# Reading a nanobody interface on a plant glycosyltransferase

The target is a flowering-plant protein of the Core-2/I-branching beta-1,6-N-acetylglucosaminyltransferase family, possibly a single domain: MFLTRGPLPLLPLWERFFKGHGKYFSIYVHTDPGYVLNVSSGSPFYGSVLLLDAERRLLANALLEFSNERFILLSESCIPVYNFKTVYNYLVHSGHGFVEAYDDPSRYGRGRYNRRMLPYIWVRQWRKGSQWFEMQRALAAYVVSDTKYHKLFKKYCTPACYPDEHFLPTFINMFHGSMNSNRTVTWVDWSLGGPHPATYSAVNITEGLIQSIRMNQTLCSYNSGVTPICHLFARKFDASALQPLLNLTSRVMEF

The starting binder is a nanobody: QGQLVESGGGLVQPGGSLRLSCADAGSTSSGYAMAWYRQAPGKERELVARILSNGYILYADFVKGRFTISRDNAKSTLYLQMNSLKPEDTAMYYCARPHLQRRYAPLYWGQGTRVTVSA

Predicted structure:
């Protein structure tokens, strides 16, 4: 599932990633109203479902295809850092969703909690996490079948509350915590500080950068054990990054 | 939790150089990402440079090749070599462990060292 503002400037990278795997994925794209995705009939993006609505509609539409088992939210600025087969096997063999959820006591976490959520959501249940999630079918079904808590967030998580950072972490932590790993598989660099993550351009793209994302020195939970592979995707890459990334595919990401 | 202690700040003329040091006074081995941040009076803290545990480096755009971040894992020390200093580099400089995956949340800060660049 791709949440975009319109164009997919990294489309050739994703086309290479998907090449030869057409039986194992479905593609859903959300864009701004009136945008038309221009792709060739040989592209894995050809005939993709274009959605005008946010993450919930993407997820609901992807659930209508009964063969879909895993659901990933990506932006136009995301890249894969592993090949399709590695990503597929990692996600399909996971017993858990990859929705980051943590208690942030700062103004950017608990400070966004609205007391009008009472009695349904208490501040101790309030969670924050990355917008960029991945989940199994059962968890996705629970998320889209909920109307009560979704409506509660729509009413009281406003303005500047960021429901895309709070709804899934809070809801899943309250009701389905055993189905979730509490981590994202999408790497984002927040070290700049402030409201925006680091964006990597052509001059930043090196083998060293991509290997630093792939080769995590910290172990992450995976099923009943641990893995050094913590992230399958990375964000944020601008349009200028396309050609340097294409030059790294076969040697670094192996696609 | 480690305790981070910055040193090497001072008064310098424009075009001058300083070398900042950050000692990790805790028992923690290096293996974390480390960063330098700065804060000018009345402004928010901003990243100057970050080094990952594997040695990959990110510089802020305003650095423009004037500063070099490095670390000595044997001494548990982070460095910032600052060359061609400008008056706009005047700030408190902080050593930190950045939280790469969480917005607004470097976990640990040093006390800072003052850098003043004036004629």
């Amino acid at each position: 599932m791709f949440l975009t503002r319109g164009p997919l400037p990294l489309l050739p990278l994703w086309e290479r990633f998907f090449k030869g795997h057409g039986k194992y994925f479905s593609i859903y794209v959300h864009t701004d109203p009136g945008y038309v995705l221009n792709v060739s009939s040989g592209s894995p993006f050809y005939g993709s479902v274009l959605l005008l609505d946010a993450e919930r509609r993407l997820l609901a539409n992807a659930l209508l295809e009964f063969s879909n088992e895993r659901f990933i939210l990506l932006s136009e600025s995301c890249i894969p850092v592993y090949n399709f087969k590695t990503v597929y096997n990692y996600l399909v063999h996971s017993g858990h969703g990859f929705v980051e959820a943590y208690d942030d006591p700062s103004r950017y976490g608990r400070g966004r909690y609205n007391r009008r959520m009472l009695p349904y959501i208490w501040v101790r249940q309030w969670r924050k996490g990355s917008q960029w999630f991945e989940m199994q079918r059962a968890l996705a079904a629970y998320v889209v079948s909920d109307t009560k808590y979704h409506k509660l967030f729509k009413k009281y998580c406003t303005p500047a509350c960021y429901p895309d950072e709070h709804f899934l972490p809070t809801f899943i932590n309250m009701f389905h915590g055993s189905m979730n790993s509490n981590r994202t598989v999408t790497w984002v660099d927040w070290s700049l500080g402030g409201p925006h993550p680091a964006t990597y351009s052509a001059v930043n793209i090196t083998e060293g950068l991509i290997q630093s994302i792939r080769m995590n020195q910290t172990l992450c939970s995976y099923n009943s054990g641990v893995t050094p592979i913590c992230h399958l995707f990375a964000r944020k890459f601008d349009a200028s990054a396309l050609q340097p990334l294409l030059n790294l595919t076969s040697r670094v990401m192996e696609f | 939790q480690g305790q981070l202690v910055e040193s090497g700040g001072g008064l310098v003329q424009p075009g001058g150089s300083l070398r900042l040091s950050c000692a990790d006074a805790g028992s923690t081995s290096s293996g974390y990402a480390m960063a330098w941040y700065r804060q000018a009076p009345g402004k928010e803290r901003e990243l100057v440079a970050r080094i990952l545990s594997n040695g990959y480096i990110l510089y802020a755009d305003f650095v423009k090749g004037r500063f070099t971040i490095s670390r000595d894992n044997a001494k548990s020390t982070l460095y910032l070599q600052m060359n061609s200093l400008k008056p706009e580099d005047t700030a408190m400089y902080y050593c930190a462990r950045p939280h790469l995956q969480r917005r607004y949340a470097p976990l640990y800060w040093g006390q800072g060292t003052r850098v003043t660049v004036s004629a």

The site centres on a target loop, W187 to P195, which the binder approaches mainly through its CDR2 and CDR3 loops. CDR2 also meets a target helix around L209, while CDR3 reaches the target's Y102, Y108, R112 and E165. Numbering is sequential along each chain, with no antibody scheme.

Every effect described here rests on a computed assessment of a predicted interface, so neither structures nor outcomes are measured. The starting binder is our first reference.

## P98G+R103P

How does P98G+R103P alter the way the binder recognises the target? Predicted recognition improves, and this design becomes the reference.

Binder position 98 only grazes target S191, as proline or glycine. At 103, proline still rests against target W190, giving up arginine's salt bridge to target E165 but also its proximity to the positive target R112. Relief of that repulsion may help, as may a new hydrogen bond from binder R50 to target S191, but neither replacement can be credited separately.

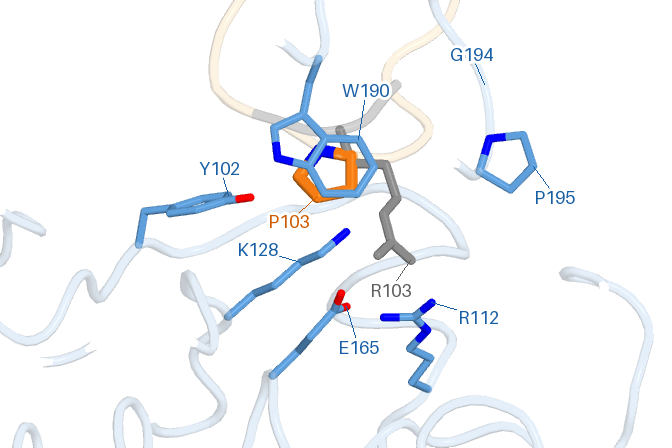
R103P near target R112, E165 and W190, with the old side chain gray, the new one orange and target residues blue. Only one of the repeated predictions is pictured each time, with dashes for its possible hydrogen bonds; the description keeps to bonds found in a majority of the models.

## R102Y+P103E

Does R102Y+P103E make this a better binder? No, it is predicted to be far worse.

In the reference, these CDR3 residues lie against target Y102 and W190. The new design has no reliable placement, so its contacts are unknown. Trading a positive charge for a negative one may unsettle the loop.

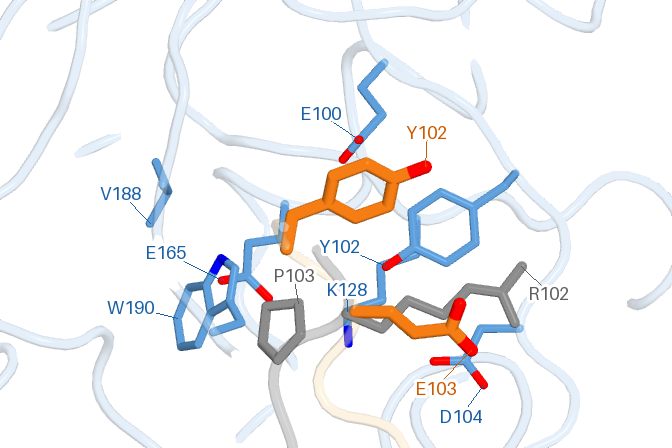
R102Y+P103E beside target Y102, K128, E165 and W190.

## Y56H+L107W

May I ask whether Y56H+L107W is bad news for binding? Yes, very bad news in the prediction.

Binder Y56 covers target G208 and L209 on the helix, and binder L107 meets target G193. Histidine offers less surface, and tryptophan may crowd the loop, but without a dependable modelled complex we cannot choose between these explanations.

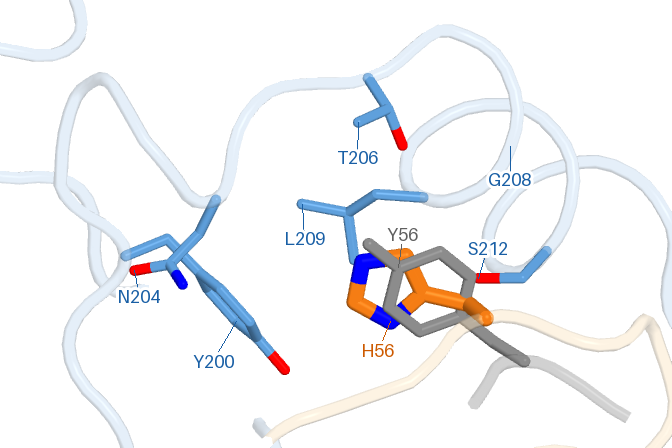
Y56H beside target T206, G208, L209 and S212.

## Y56S+P103V+Y104E+L107N

Would Y56S+P103V+Y104E+L107N make the binder better? Probably not; its computed binding looks far worse.

The binder loses the rings that lie against target L209, Y108 and P195, and its side chains beside target W190 and G193 change too. No convincing arrangement emerges. Lost nonpolar surface is a plausible cause, though no single replacement can be blamed.

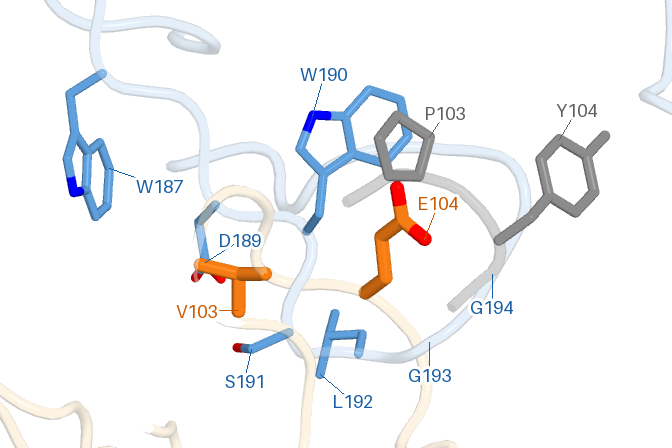
P103V+Y104E laid onto the reference pose, with target W187, W190 and G194.

## L100W

How does L100W alter recognition of the target? Modelled recognition worsens.

Tryptophan in CDR3 keeps leucine's backbone hydrogen bond to target W190 and its contact with target S191. It even adds packing against W190 and a hydrogen bond to the S191 backbone, although binder R50 leaves target L192. These contacts do not readily explain the decline: touching more need not mean fitting better.

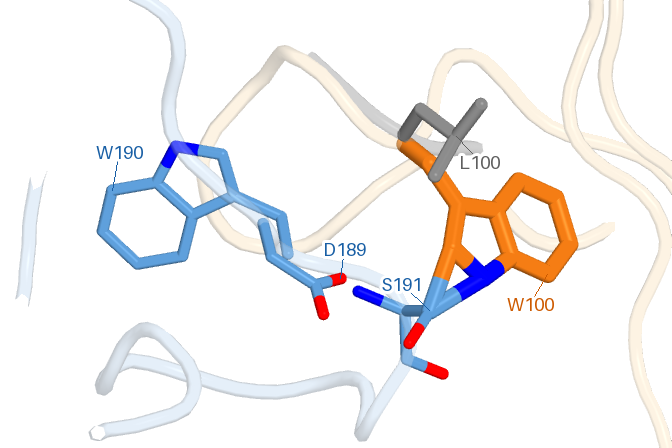
L100W beside target D189, W190 and S191.

## R102L

Does R102L give us a better binder? No, a much worse one is expected.

Binder R102 lies against target Y102, and with leucine the binder's position becomes uncertain. Arginine's flat, charged tip suits an aromatic ring, and a shorter hydrocarbon chain apparently cannot stand in for it.

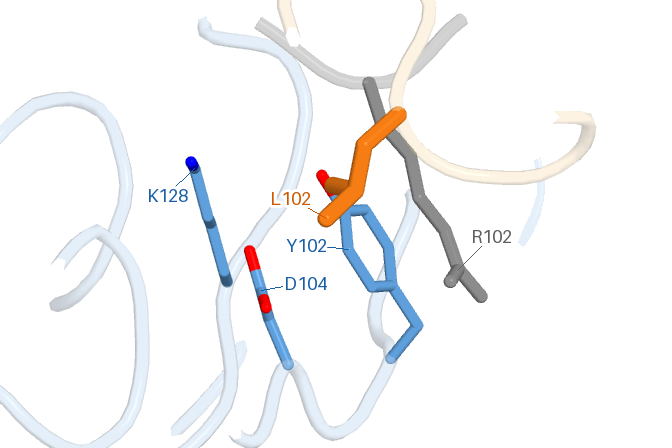
R102L laid onto the reference pose, with target Y102, D104 and K128.

## Y104F

Is Y104F, if I may ask, bad news for binding? Yes, predicted binding falls sharply.

Binder Y104 touches target Y108 and P195. Phenylalanine lacks only the hydroxyl, yet the complex can no longer be modelled with confidence. A polar tip may matter here, but the reference's packing contacts do not account for so large a loss.

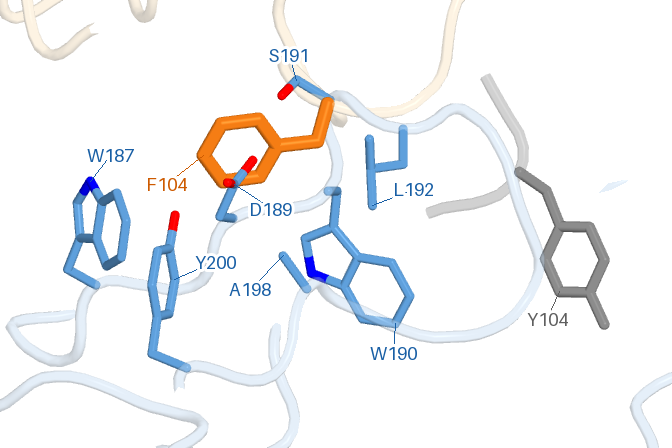
Y104F laid onto the reference pose, with target W187, D189, W190 and Y200.

## L52F+Y56F+R102L+L107N

Would L52F+Y56F+R102L+L107N improve the binder? Probably not; the prediction looks far worse.

In the reference these positions meet target W187, L209, Y102 and G193, respectively; where the new side chains sit is unresolved. R102L is already very costly alone, so we learn little about its companions.

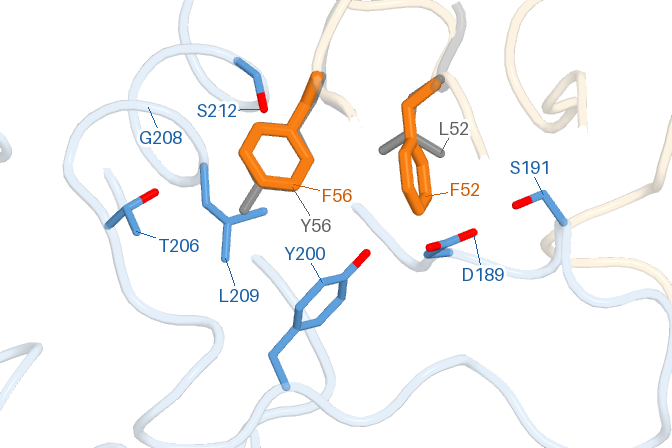
L52F+Y56F laid onto the reference pose, with target Y200, G208 and L209.

## Y56R

What does Y56R do to recognition? Computed recognition becomes much worse, with no trustworthy binding arrangement.

Tyrosine lays a broad ring over target G208 and L209. A glycine and a leucine offer no charged partner, which may be why flexible, positive arginine serves poorly.

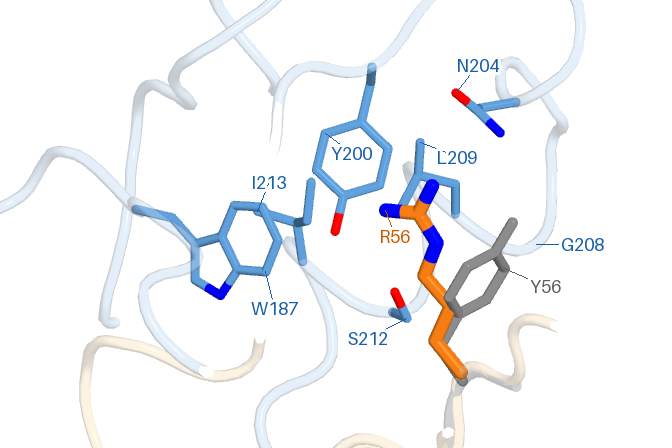
Y56R laid onto the reference pose, with target G208, L209 and S212.

## R50I+L58R

Does R50I+L58R make a better binder? No, a far worse one is predicted, and its placement is doubtful.

In CDR2, R50 forms a salt bridge with target D189, hydrogen-bonds to target S191 and touches target L192. Binder L58 only brushes target Y200. Isoleucine can make neither polar interaction, a likely cost, although the arginine at 58 may contribute too.

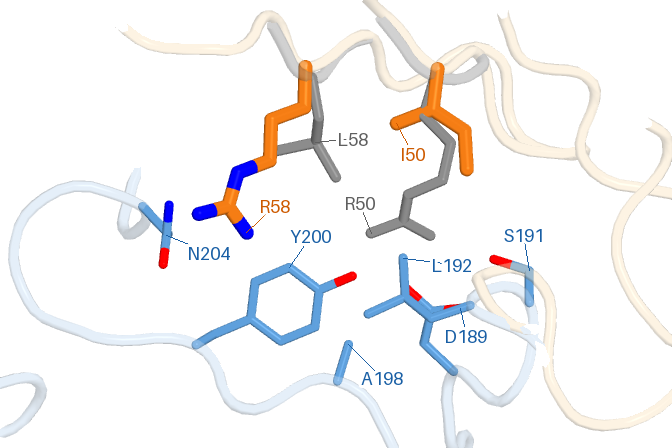
R50I+L58R laid onto the reference pose, with target D189, S191, L192 and Y200.

## L100Q

May I ask whether L100Q is bad news for binding? No, it is very good news: predicted binding is far better, and this design becomes the reference.

Glutamine preserves the backbone hydrogen bond to target W190 and exchanges packing against target S191 for a hydrogen bond to target D189. Compared with leucine and tryptophan, a slender amide seems better suited to this polar stretch of loop.

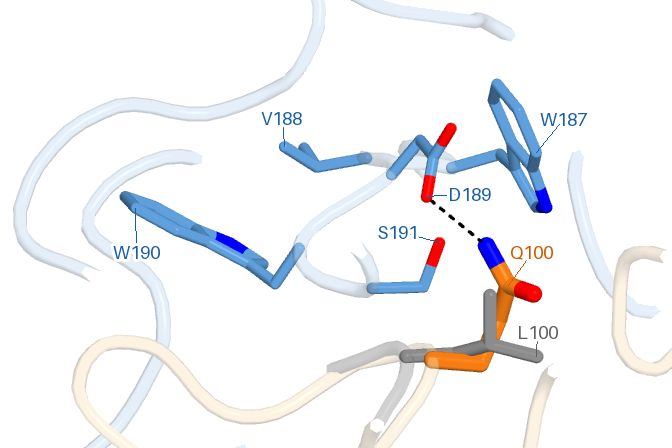
L100Q beside target W187, D189, W190 and S191.

## I57P+G98R+P103R+Y104D

Would I57P+G98R+P103R+Y104D make the binder better? Probably, yes. Modelled binding improves, and all four replacements pass into the reference.

Binder R103 regains the salt bridge to target E165, stays against target W190 and hydrogen-bonds with target K128 and P195. Binder D104 keeps contact with target Y108 and trades tyrosine's contacts with target G194 and P195 for salt bridges to target R112 and K128, despite the negative E165 nearby. The adjacent opposite charges plausibly complement this mixed patch.

Binder R98 reaches the backbone of target S191 and L192 with hydrogen bonds that glycine lacks, while position 57 makes no lasting contact either way. Binder Q100 now packs against target W187 and D189, losing its hydrogen bond to the latter. The gain belongs to the combination.

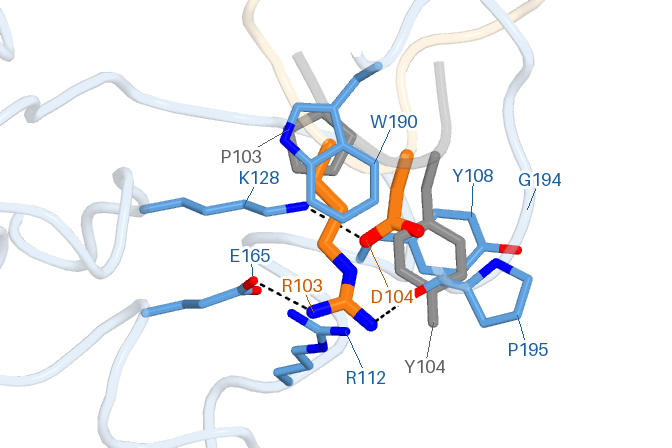
P103R+Y104D among target Y108, R112, K128, E165 and W190.

## R103L

How does R103L change recognition? Predicted recognition worsens greatly.

Leucine still touches target W190, but the salt bridge to target E165 and the hydrogen bonds with target K128 and P195 disappear. With D104 beside it, binder position 103 appears to need more than packing. The earlier gain with proline occurs in a different loop, with tyrosine at 104.

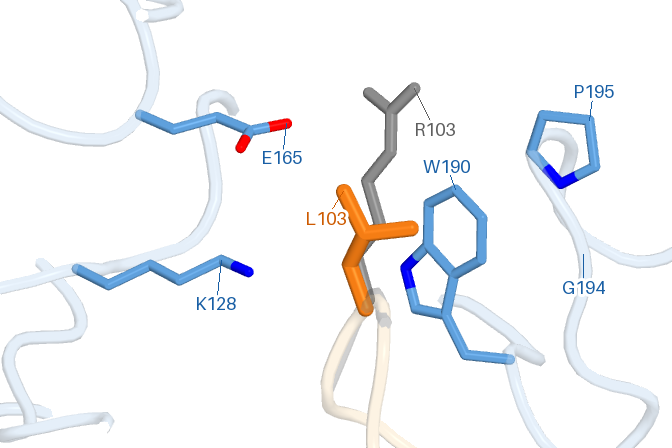
R103L beside target K128, E165, W190 and P195.

## Y56V+Q101N+R103P+D104G

Does Y56V+Q101N+R103P+D104G make this a better binder? No, it is computed to be far worse.

Binder V56 scarcely reaches the target helix and loses tyrosine's hydrogen bond to target T206. The shorter N101 holds the backbone of target V188 but releases T186. Binder P103 and G104 abandon the salt bridges to the charged patch. Any of these losses could contribute.

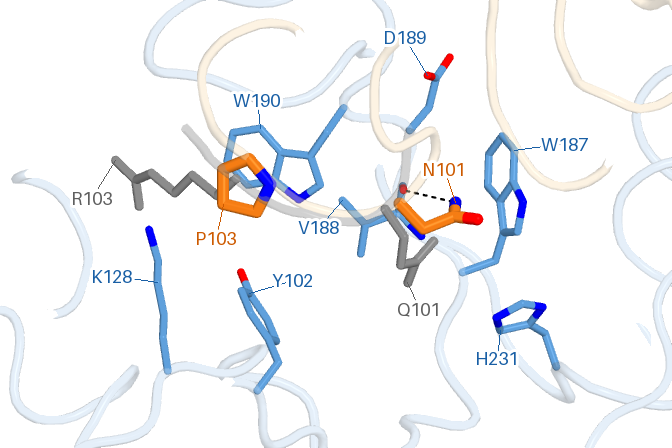
Q101N+R103P beside target K128, W187, V188 and W190.

## What the target asks of a binder

The best design overall carries I57P+P98R+L100Q+Y104D relative to the start and is predicted to bind far better: QGQLVESGGGLVQPGGSLRLSCADAGSTSSGYAMAWYRQAPGKERELVARILSNGYPLYADFVKGRFTISRDNAKSTLYLQMNSLKPEDTAMYYCARRHQQRRDAPLYWGQGTRVTVSA

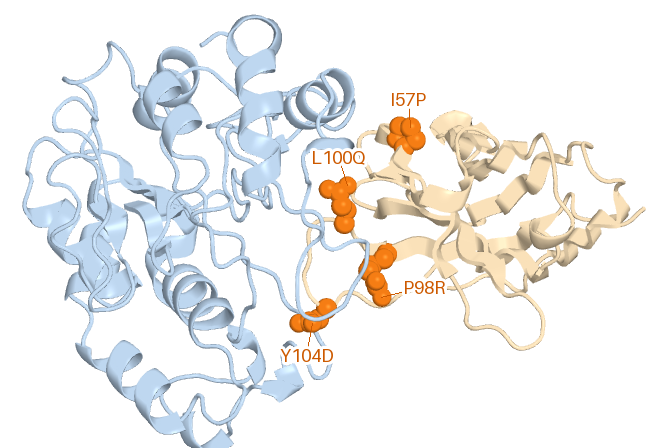
The whole final complex, with the target pale blue, the binder pale orange and side chains that differ from the start as orange spheres.

The predictions favor a polar grip on the target's central loop. Binder R50 pairs with target D189, while binder R98, Q100 and Q101 hydrogen-bond to the target backbone. Of these, glutamine at 100 has the clearest individual support. They also favor binder R103 and D104 together, facing target E165, R112 and K128. Around this core, binder R102 rests on target Y102, binder Y56 covers the helix, and binder L52 and L58 supply nonpolar surface against target W187 and Y200.

The same predictions argue against tryptophan at binder position 100, arginine at 56, leucine at 102 or 103, and phenylalanine at 104. At this site, they favor matched charges and hydrogen bonds in CDR3 over added hydrophobic character.